# A minibinder against a short-chain dehydrogenase from Actinomycetes

The binder covered a surface of this Actinomycetes short-chain dehydrogenase made up of an exposed β-strand, the helices flanking it and a few nearby loops. In the starting design, the binder's first strand paired with the target's strand, its second helix lay against a target helix on one side, and its N-terminal loop reached across to the other. All structures and outcomes described here were computed, and none was measured in an experiment.

Target sequence: MFLPLLQRSSAPVVVNVSSALGSLGRMTDQETRQYAYRGMAYPASAAAVNMVTIKYAKAFPGIRINAVEPGYTRTDINGRRGGQPVEQGAEIIVRMARLGTDGPTGTYTDIDGPLAW

Starting binder, 94 residues: SFFPFPPFFLTVIFDGDKIVLTAKSGDDPEEVKSKLRRAYELLRERARKEDDDRSDFNLQVKADGGTVTAILEVKEKGDEIAREFIKILFQLQQ

Predicted complex (target, then binder):
């Protein structure tokens, strides 16, 4: 729910925060950490964000609208010292929120680049 | 995977000097507002320690139905301030 809140600015850039747990490709690939995730509601919600991103990017081609995986935020799982997922998550969100008018739209990315839907 | 609003309802919008965060979830809107204000307090505390002008950014938060909207107005260092604010929000998940 973002477009009813849009400013009248000619250059807003929209980032929908999603998760790699919403990737159907990763969820079905036994070599990913997402494959082992056992909850239902969280992955389903992330997949819905991905669909909303695609649909809104198509409906509003003049606005950059992208889905971003900020990374895992639980320190116990991520090994807090081995990578600061919080810093990476904030960075990719800001990077994607600062896209110019000719930047990508309708995409799904993390700090390392594109993610499979 | 624990964000104070389900990550799937959080939208971040950059619009000039404004950073708009919109959250829609089944969570209590007052809890969401409280976390946003807590993150803002921590952001100002960090800015003070960096000998920064505290008047360079301001937060407004309102709730309408299940949607909480936070508008962070930033005059300078917008990317840096946004990054820190989002980082703090993620840290408050823990």
């Amino acid at each position: 729910m973002f477009l009813p809140l849009l400013q009248r600015s000619s250059a807003p850039v929209v980032v929908n925060v999603s998760s790699a747990l919403g990737s159907l490709g990763r969820m079905t690939d036994q070599e990913t950490r997402q494959y082992a995730y056992r909850g239902m509601a969280y992955p389903a919600s992330a997949a819905a964000v991905n669909m909303v991103t695609i649909k809104y990017a198509k409906a509003f081609p003049g606005i950059r609208i992208n889905a971003v995986e900020p990374g895992y935020t639980r320190t116990d799982i991520n090994g807090r010292r081995g990578g600061q997922p919080v810093e990476q998550g904030a960075e990719i969100i800001v990077r994607m929120a600062r896209l110019g008018t000719d930047g990508p739209t309708g995409t799904y990315t993390d700090i390392d680049g594109p993610l499979a839907w | 995977s624990f964000f104070p609003f389900p990550p799937f309802f959080l939208t971040v919008i950059f619009d000039g000097d404004k950073i708009v965060l919109t959250a829609k979830s089944g969570d209590d809107p007052e809890e969401v507002k409280s976390k946003l204000r807590r993150a803002y307090e921590l952001l100002r505390e960090r800015a003070r320690k960096e000998d920064d002008d505290r008047s360079d950014f301001n937060l407004q938060v309102k709730a309408d139905g299940g949607t909480v909207t936070a508008i962070l107005e930033v005059k300078e260092k917008g990317d840096e301030i946004a990054r820190e604010f989002i980082k703090i929000l993620f840290q408050l998940q823990q």

Each mutant was made from, and compared with, the best design up to that point, called the baseline.

## Ile13Met

Taken on its own, Ile13Met appeared binding-neutral in the prediction. Ile13, on the binder's first strand, had rested against target Val14, and methionine kept that contact while reaching target Pro12. Binder Asp15 gained a hydrogen bond to target Ser10, but binder Phe14 lost its backbone pairing with target Val13. The starting design remained the baseline.

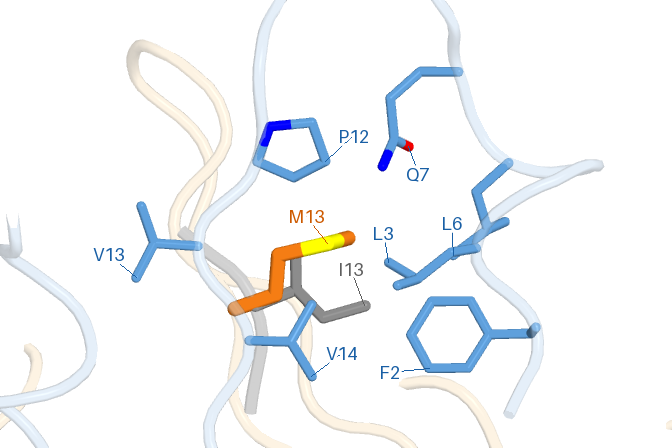
Ile13Met near target Pro12, Val13 and Val14, with the old side chain gray, the new one orange and target residues blue. Dashes in these pictures mark polar contacts in a single prediction; the text follows the consensus of the predictions, so the two can differ.

## Ile13Phe

With Ile13Phe in place, recognition of the target was predicted to improve. The ring retained target Val14 and added target Phe2 and Leu6. The binder shifted, bringing its Phe9 onto target Val52, and again lost the backbone bond at its Phe14. A broad, rigid ring probably covered this hydrophobic patch better than isoleucine or flexible methionine. This mutant became the baseline.

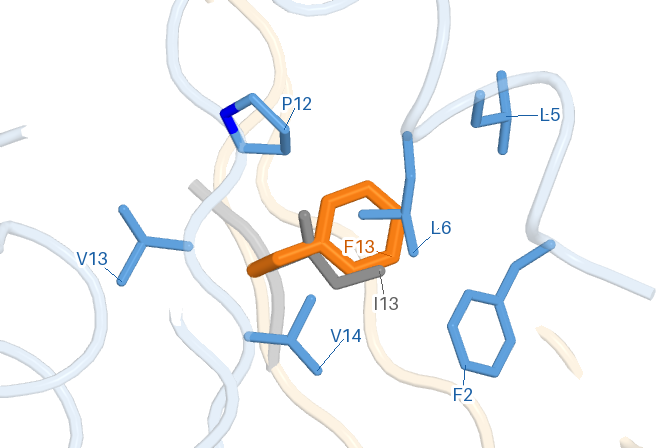
Ile13Phe among target Phe2, Leu5, Leu6 and Val14.

## Phe3Leu, Phe14His and Lys87Phe

These replacements greatly weakened predicted binding. Binder Phe14 had lain against Val94, Ala97 and Arg98 of the target helix, whereas histidine left that site and made a backbone hydrogen bond to target Ser9. The strand pairing slipped, with binder Phe8 replacing Leu10 opposite target Val17. Leu3 in the loop lost target Tyr42, and Phe87 in the helix could not keep lysine's salt bridge to target Glu87. The slip suggested position 14 as a cause, though this mutant could not separate the three.

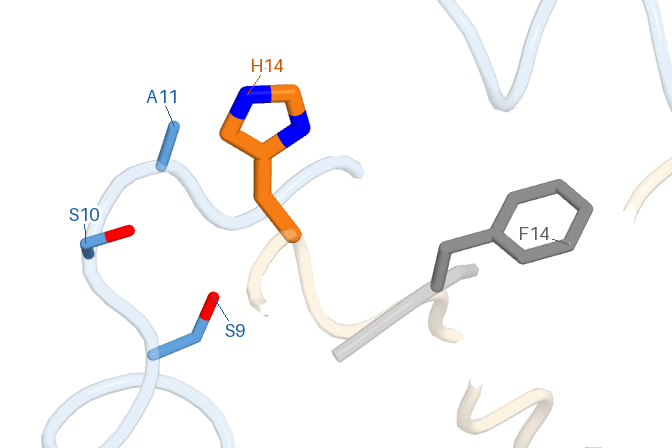
Phe14His near target Ser9, Ser10 and Ala11, with the old binder laid onto the new pose.

## Leu10Tyr, Phe14Tyr and Phe90Thr

Taken together, these replacements appeared neutral for modelled binding and were not kept. Binder Tyr10 preserved the backbone bond and packing with target Val17, and Tyr14 held the same three helix residues as phenylalanine, so a six-membered ring seemed to fit even with a hydroxyl. Thr90 in the binder's helix exchanged target Pro70, Tyr72, Gly89 and Ile93 for Thr73. In the shifted pose, new contacts from binder Phe9 to target Ser18, Tyr42 and Ser45 may have compensated.

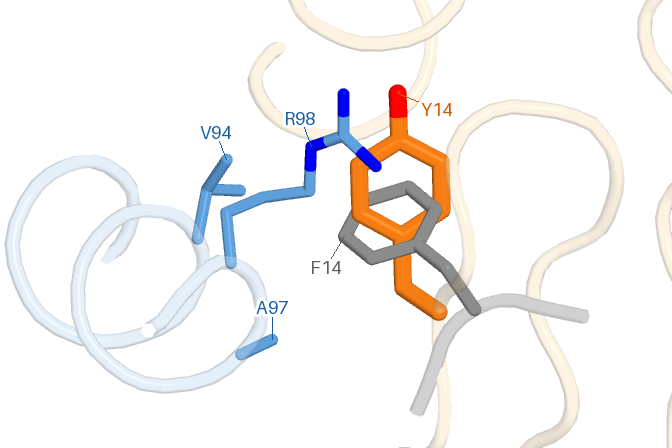
Phe14Tyr beside target Val94, Ala97 and Arg98.

## Phe3Leu, Phe8Asn and Asp79Ser

With these replacements, recognition was expected to deteriorate, and the baseline stood. In the binder's loop, Leu3 lost target Tyr42, and Asn8 gave up phenylalanine's glancing contact with target Ser45 and Val49. In its helix, Asp79 had packed against target Val94 and Arg98 and formed a salt bridge with the arginine; neutral serine only brushed them. Losing that charge pair was a plausible cause, but was not tested alone.

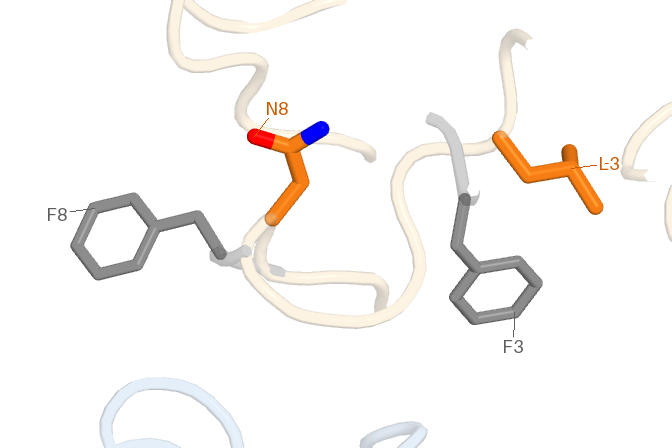
Phe3Leu and Phe8Asn, with the old binder laid onto the new pose and no target residue near enough to draw.

## Phe14Asp

Phe14Asp sharply weakened predicted binding. Aspartate abandoned target Val94, Ala97 and Arg98 for Ala11, and the strand slipped as it had with histidine, binder Phe8 taking over target Val17 from Leu10. Even with an arginine nearby, this site seemed to need a large nonpolar face. Phenylalanine and tyrosine both offered one, and probably held the strand in register that way.

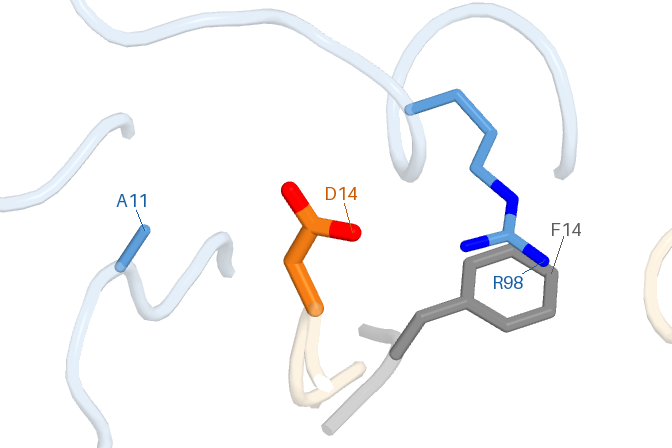
Phe14Asp with target Ala11 and Arg98, the old binder laid onto the new pose.

## Pro7Val

On its own, Pro7Val appeared to leave computed binding unchanged and was not adopted. This binder loop proline had lain against target Tyr42 and Ser45, while valine merely grazed the serine. Binder Phe3 also lost target Tyr42, and binder Phe13 lost target Leu6. None of these contacts seemed essential.

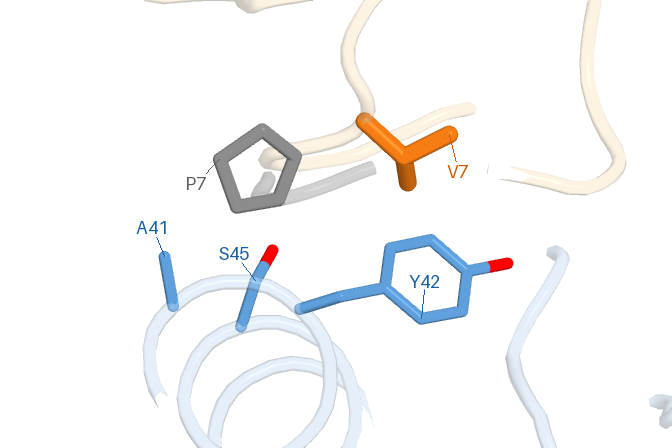
Pro7Val near target Ala41, Tyr42 and Ser45.

## Pro6Val

With Pro6Val, recognition was predicted to continue much as before. Binder Pro6 had touched target Tyr42, whereas valine made only a faint contact with target Ser45, and binder Phe3 again came off the tyrosine. The loop apparently did not depend on either proline individually in this baseline, which was retained.

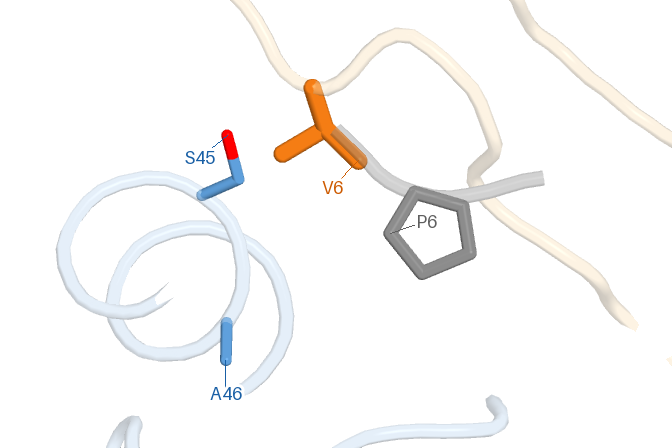
Pro6Val near target Ser45 and Ala46, with the old binder laid onto the new pose.

## Pro6Leu, Thr11Leu and Ile86Met

This combination weakened modelled binding severely. Thr11 on the binder's strand had touched target Phe2 and hydrogen-bonded to target Asn16; leucine, with no hydroxyl, only packed against target Val14. Met86 in the binder's helix kept target Ala90 but lost Ile93, while Leu6 added target Ser18 to its Tyr42 contact. Binder Phe13 also lost target Val14. The missing hydrogen bond was one likely contributor among several.

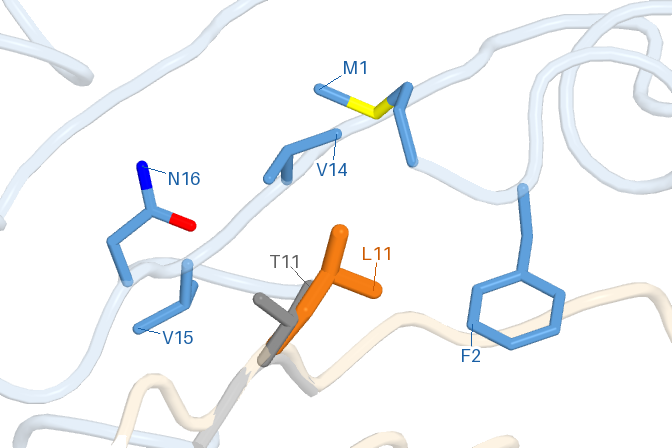
Thr11Leu near target Phe2, Val14 and Asn16.

## Phe3Val, Arg83Lys and Ile86Leu

Taken together, these replacements appeared to favor binding in the model, and the mutant became the baseline. Their own contacts hardly explained why. In the binder's helix, Lys83 kept arginine's packing on target Ala90, Glu91 and Val94 and its salt bridge to Glu91, and Leu86 kept target Ala90 and Ile93. Val3 lost target Tyr42 altogether.

The pose shifted, however, placing binder Pro4 against target Tyr37 and Tyr42 and binder Phe5 against target Pro70, while the salt bridge from binder Lys87 to target Glu87 disappeared. A better-seated loop may have supplied the gain, but no single replacement could be credited.

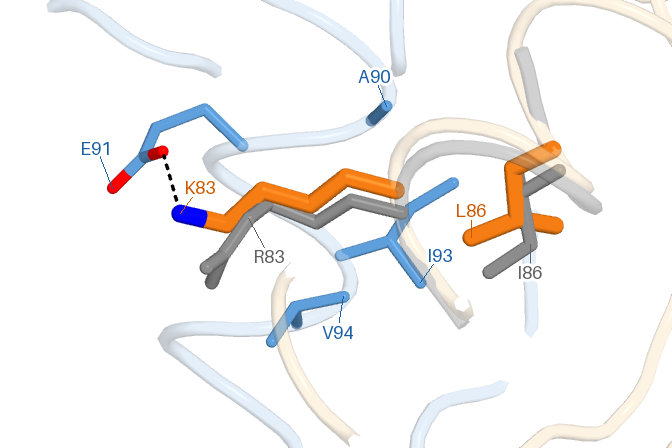
Arg83Lys and Ile86Leu against target Ala90, Glu91, Ile93 and Val94.

## Thr11Ile

With Thr11Ile, recognition was expected to deteriorate. Binder Thr11 had touched target Met1 and hydrogen-bonded to Asn16, whereas isoleucine contacted only target Phe2. Recovering the salt bridge between binder Lys87 and target Glu87 did not make up the difference. Since isoleucine shares threonine's β-branching, the result pointed to the hydroxyl, in keeping with the earlier leucine mutant. Threonine stayed.

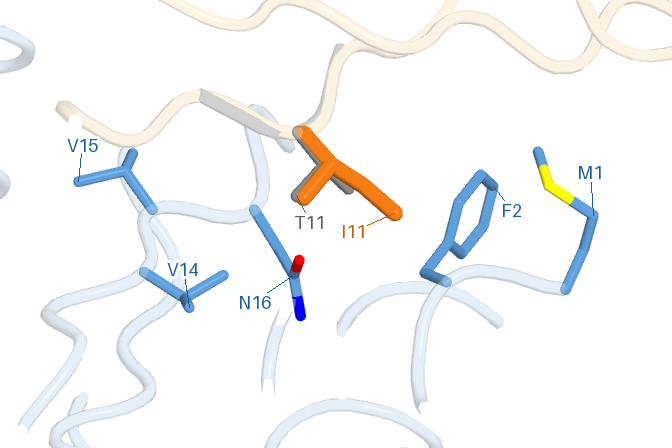
Thr11Ile near target Met1, Phe2 and Asn16.

## Pro6Gly, Phe9Asn and Thr11Ser

These replacements weakened predicted binding. Phe9, in the binder's loop, had spread across target Ser18, Tyr42, Ser45, Ala46 and Val49; asparagine hydrogen-bonded to Ser45 but packed only against Val49. Gly6 kept a backbone bond to target Tyr42 while losing proline's contacts with target Val17 and Pro70. Ser11 lost target Met1 but preserved the bond to Asn16, so reduced nonpolar packing was the likelier explanation.

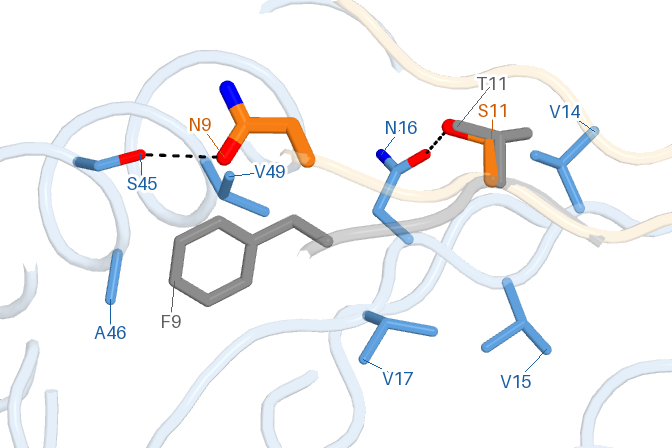
Phe9Asn and Thr11Ser with target Asn16, Val17, Ser45, Ala46 and Val49.

## Phe2Pro

By itself, Phe2Pro appeared neutral for predicted binding and was not kept. Neither residue made lasting contact with the target from this spot near the binder's N-terminus. Binder Leu86 lost target Ala90 at no evident cost.

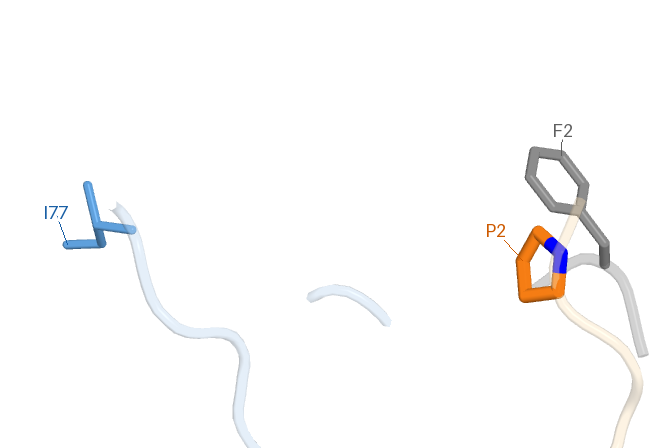
Phe2Pro near target Ile77.

## Phe2Leu, Asp27Arg and Gln91Glu

With these replacements, recognition was predicted to remain essentially unaltered, so the baseline stood. Binder Leu2 reached target Leu21, Arg33 and Gln34, which phenylalanine had not. The charge reversal at binder position 27 fell in a loop that did not engage the target, and Glu91 in the binder's helix touched target Val86 just as glutamine had.

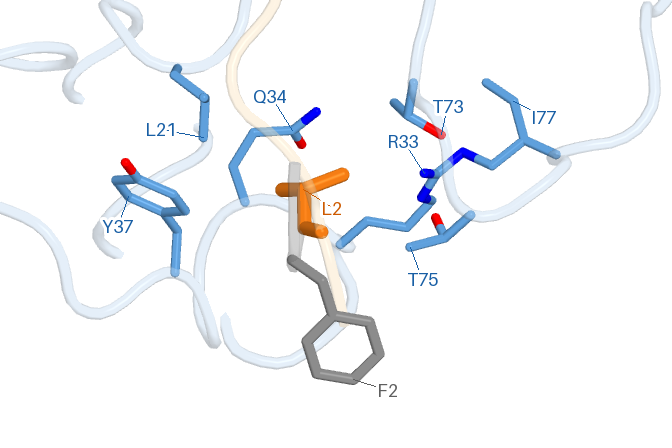
Phe2Leu near target Leu21, Arg33 and Gln34.

## Pro6Glu, Phe9Met and Phe90Ser

This set had no appreciable effect on computed binding and was not adopted, although the pose changed. Binder Glu6 lost all of proline's contacts, and binder Pro4 left target Tyr37 and Tyr42. Met9 kept target Val49 and otherwise moved to Asn16 and Val52, while Ser90 traded target Ile93 for Val86. Binder Phe2 moved onto target Pro70, Gly89 and Ile93, perhaps offsetting the losses with another hydrophobic arrangement.

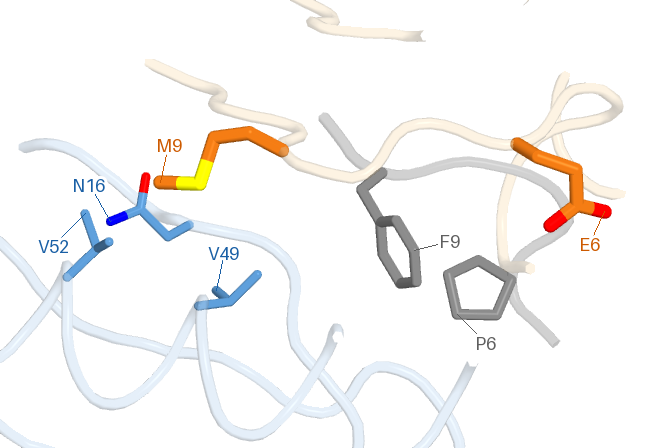
Phe9Met near target Asn16, Val49 and Val52, shown with Pro6Glu and with the old binder laid onto the new pose.

## Pro4Arg, Phe9Asn and Gln60Thr

Taken together, these replacements appeared to disfavor modelled binding. Binder Arg4 still lay against target Tyr37 and Tyr42, and position 60, on the binder's third strand, made no sustained contact either way. Asn9 exchanged phenylalanine's broad packing for a hydrogen bond to target Ser45, and binder Pro6 lost target Pro70. Both asparagine mutants had now fared worse while the methionine mutant had not, suggesting that position 9 needed hydrophobic bulk, though it was never changed alone.

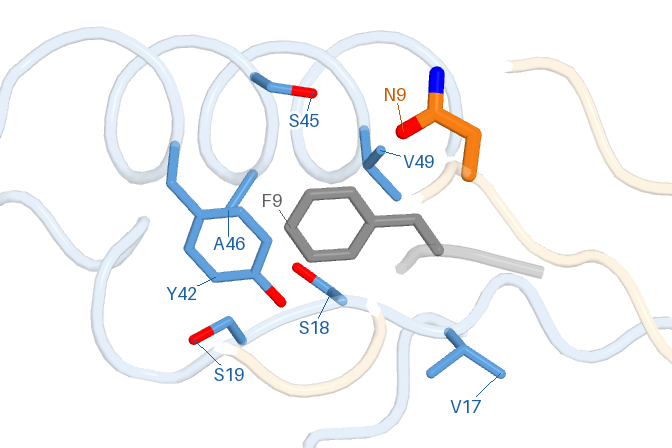
Phe9Asn among target Ser18, Tyr42, Ser45, Ala46 and Val49.

## Gln91Thr

With Gln91Thr, recognition was expected to continue unaltered, and the baseline was kept. Threonine touched target Val86, as glutamine and glutamate had. This position near the end of the binder's helix seemed indifferent to modest changes in size or charge.

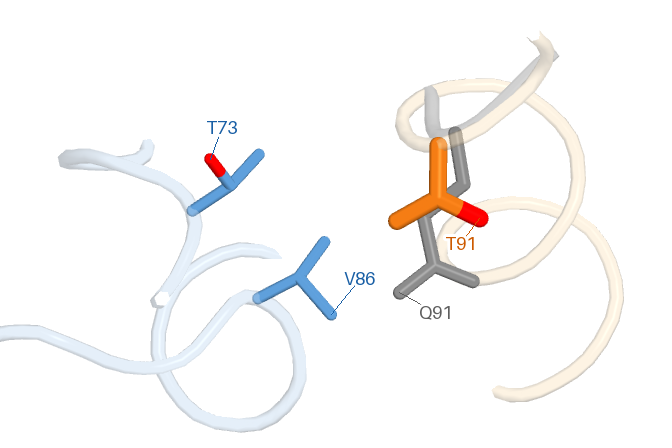
Gln91Thr near target Thr73 and Val86.

## Phe2Leu

Phe2Leu alone had no real effect on predicted binding and was not retained. Leucine again reached target Leu21, Arg33 and Gln34, and binder Phe90 picked up target Val86. Extra contacts from a probably mobile terminus apparently added little.

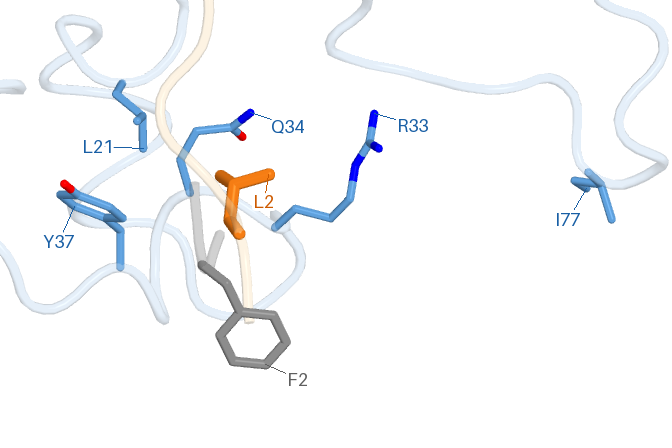
Phe2Leu with target Leu21, Arg33, Gln34 and Tyr37.

## The final design and what the target wants

The best design carried Phe3Val, Ile13Phe, Arg83Lys and Ile86Leu. It was predicted to bind far better than the start, and its interface was modelled with confidence.

Final binder: SFVPFPPFFLTVFFDGDKIVLTAKSGDDPEEVKSKLRRAYELLRERARKEDDDRSDFNLQVKADGGTVTAILEVKEKGDEIAKEFLKILFQLQQ

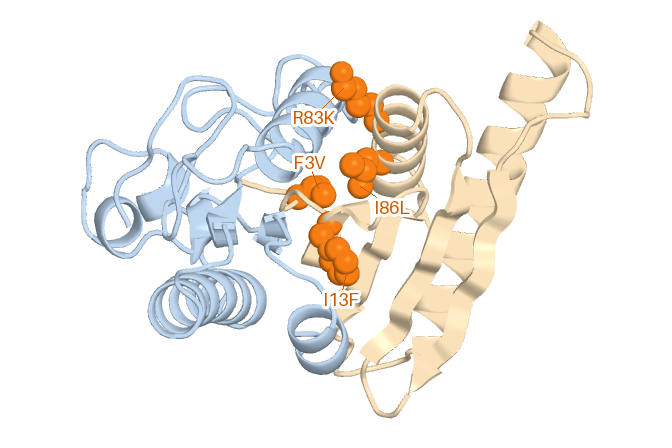
The final complex, with the target pale blue, the binder pale orange and side chains that differ from the start as orange spheres.

The predictions favored a binder strand paired with the target's, through backbone bonds from binder Leu10 to target Val17 and binder Val12 to target Val15. Along that strand, single replacements supported a hydroxyl at position 11 for target Asn16, phenylalanine at 13 for the hydrophobic patch around target Val14, and a large ring at 14 against target Val94, Ala97 and Arg98.

Evidence for the flanks came from combined replacements and was less certain. It favored a bulky hydrophobic residue at binder position 9 near target Val49, an acid at 79 for target Arg98, a base at 83 for target Glu91, and a branched aliphatic residue at 86 against target Ala90 and Ile93. Binder positions 2, 7, 90 and 91 tolerated the replacements tried.

The choices to avoid, according to the predictions, were aspartate and probably histidine at binder position 14, purely aliphatic side chains at 11, and probably a small polar residue at 9.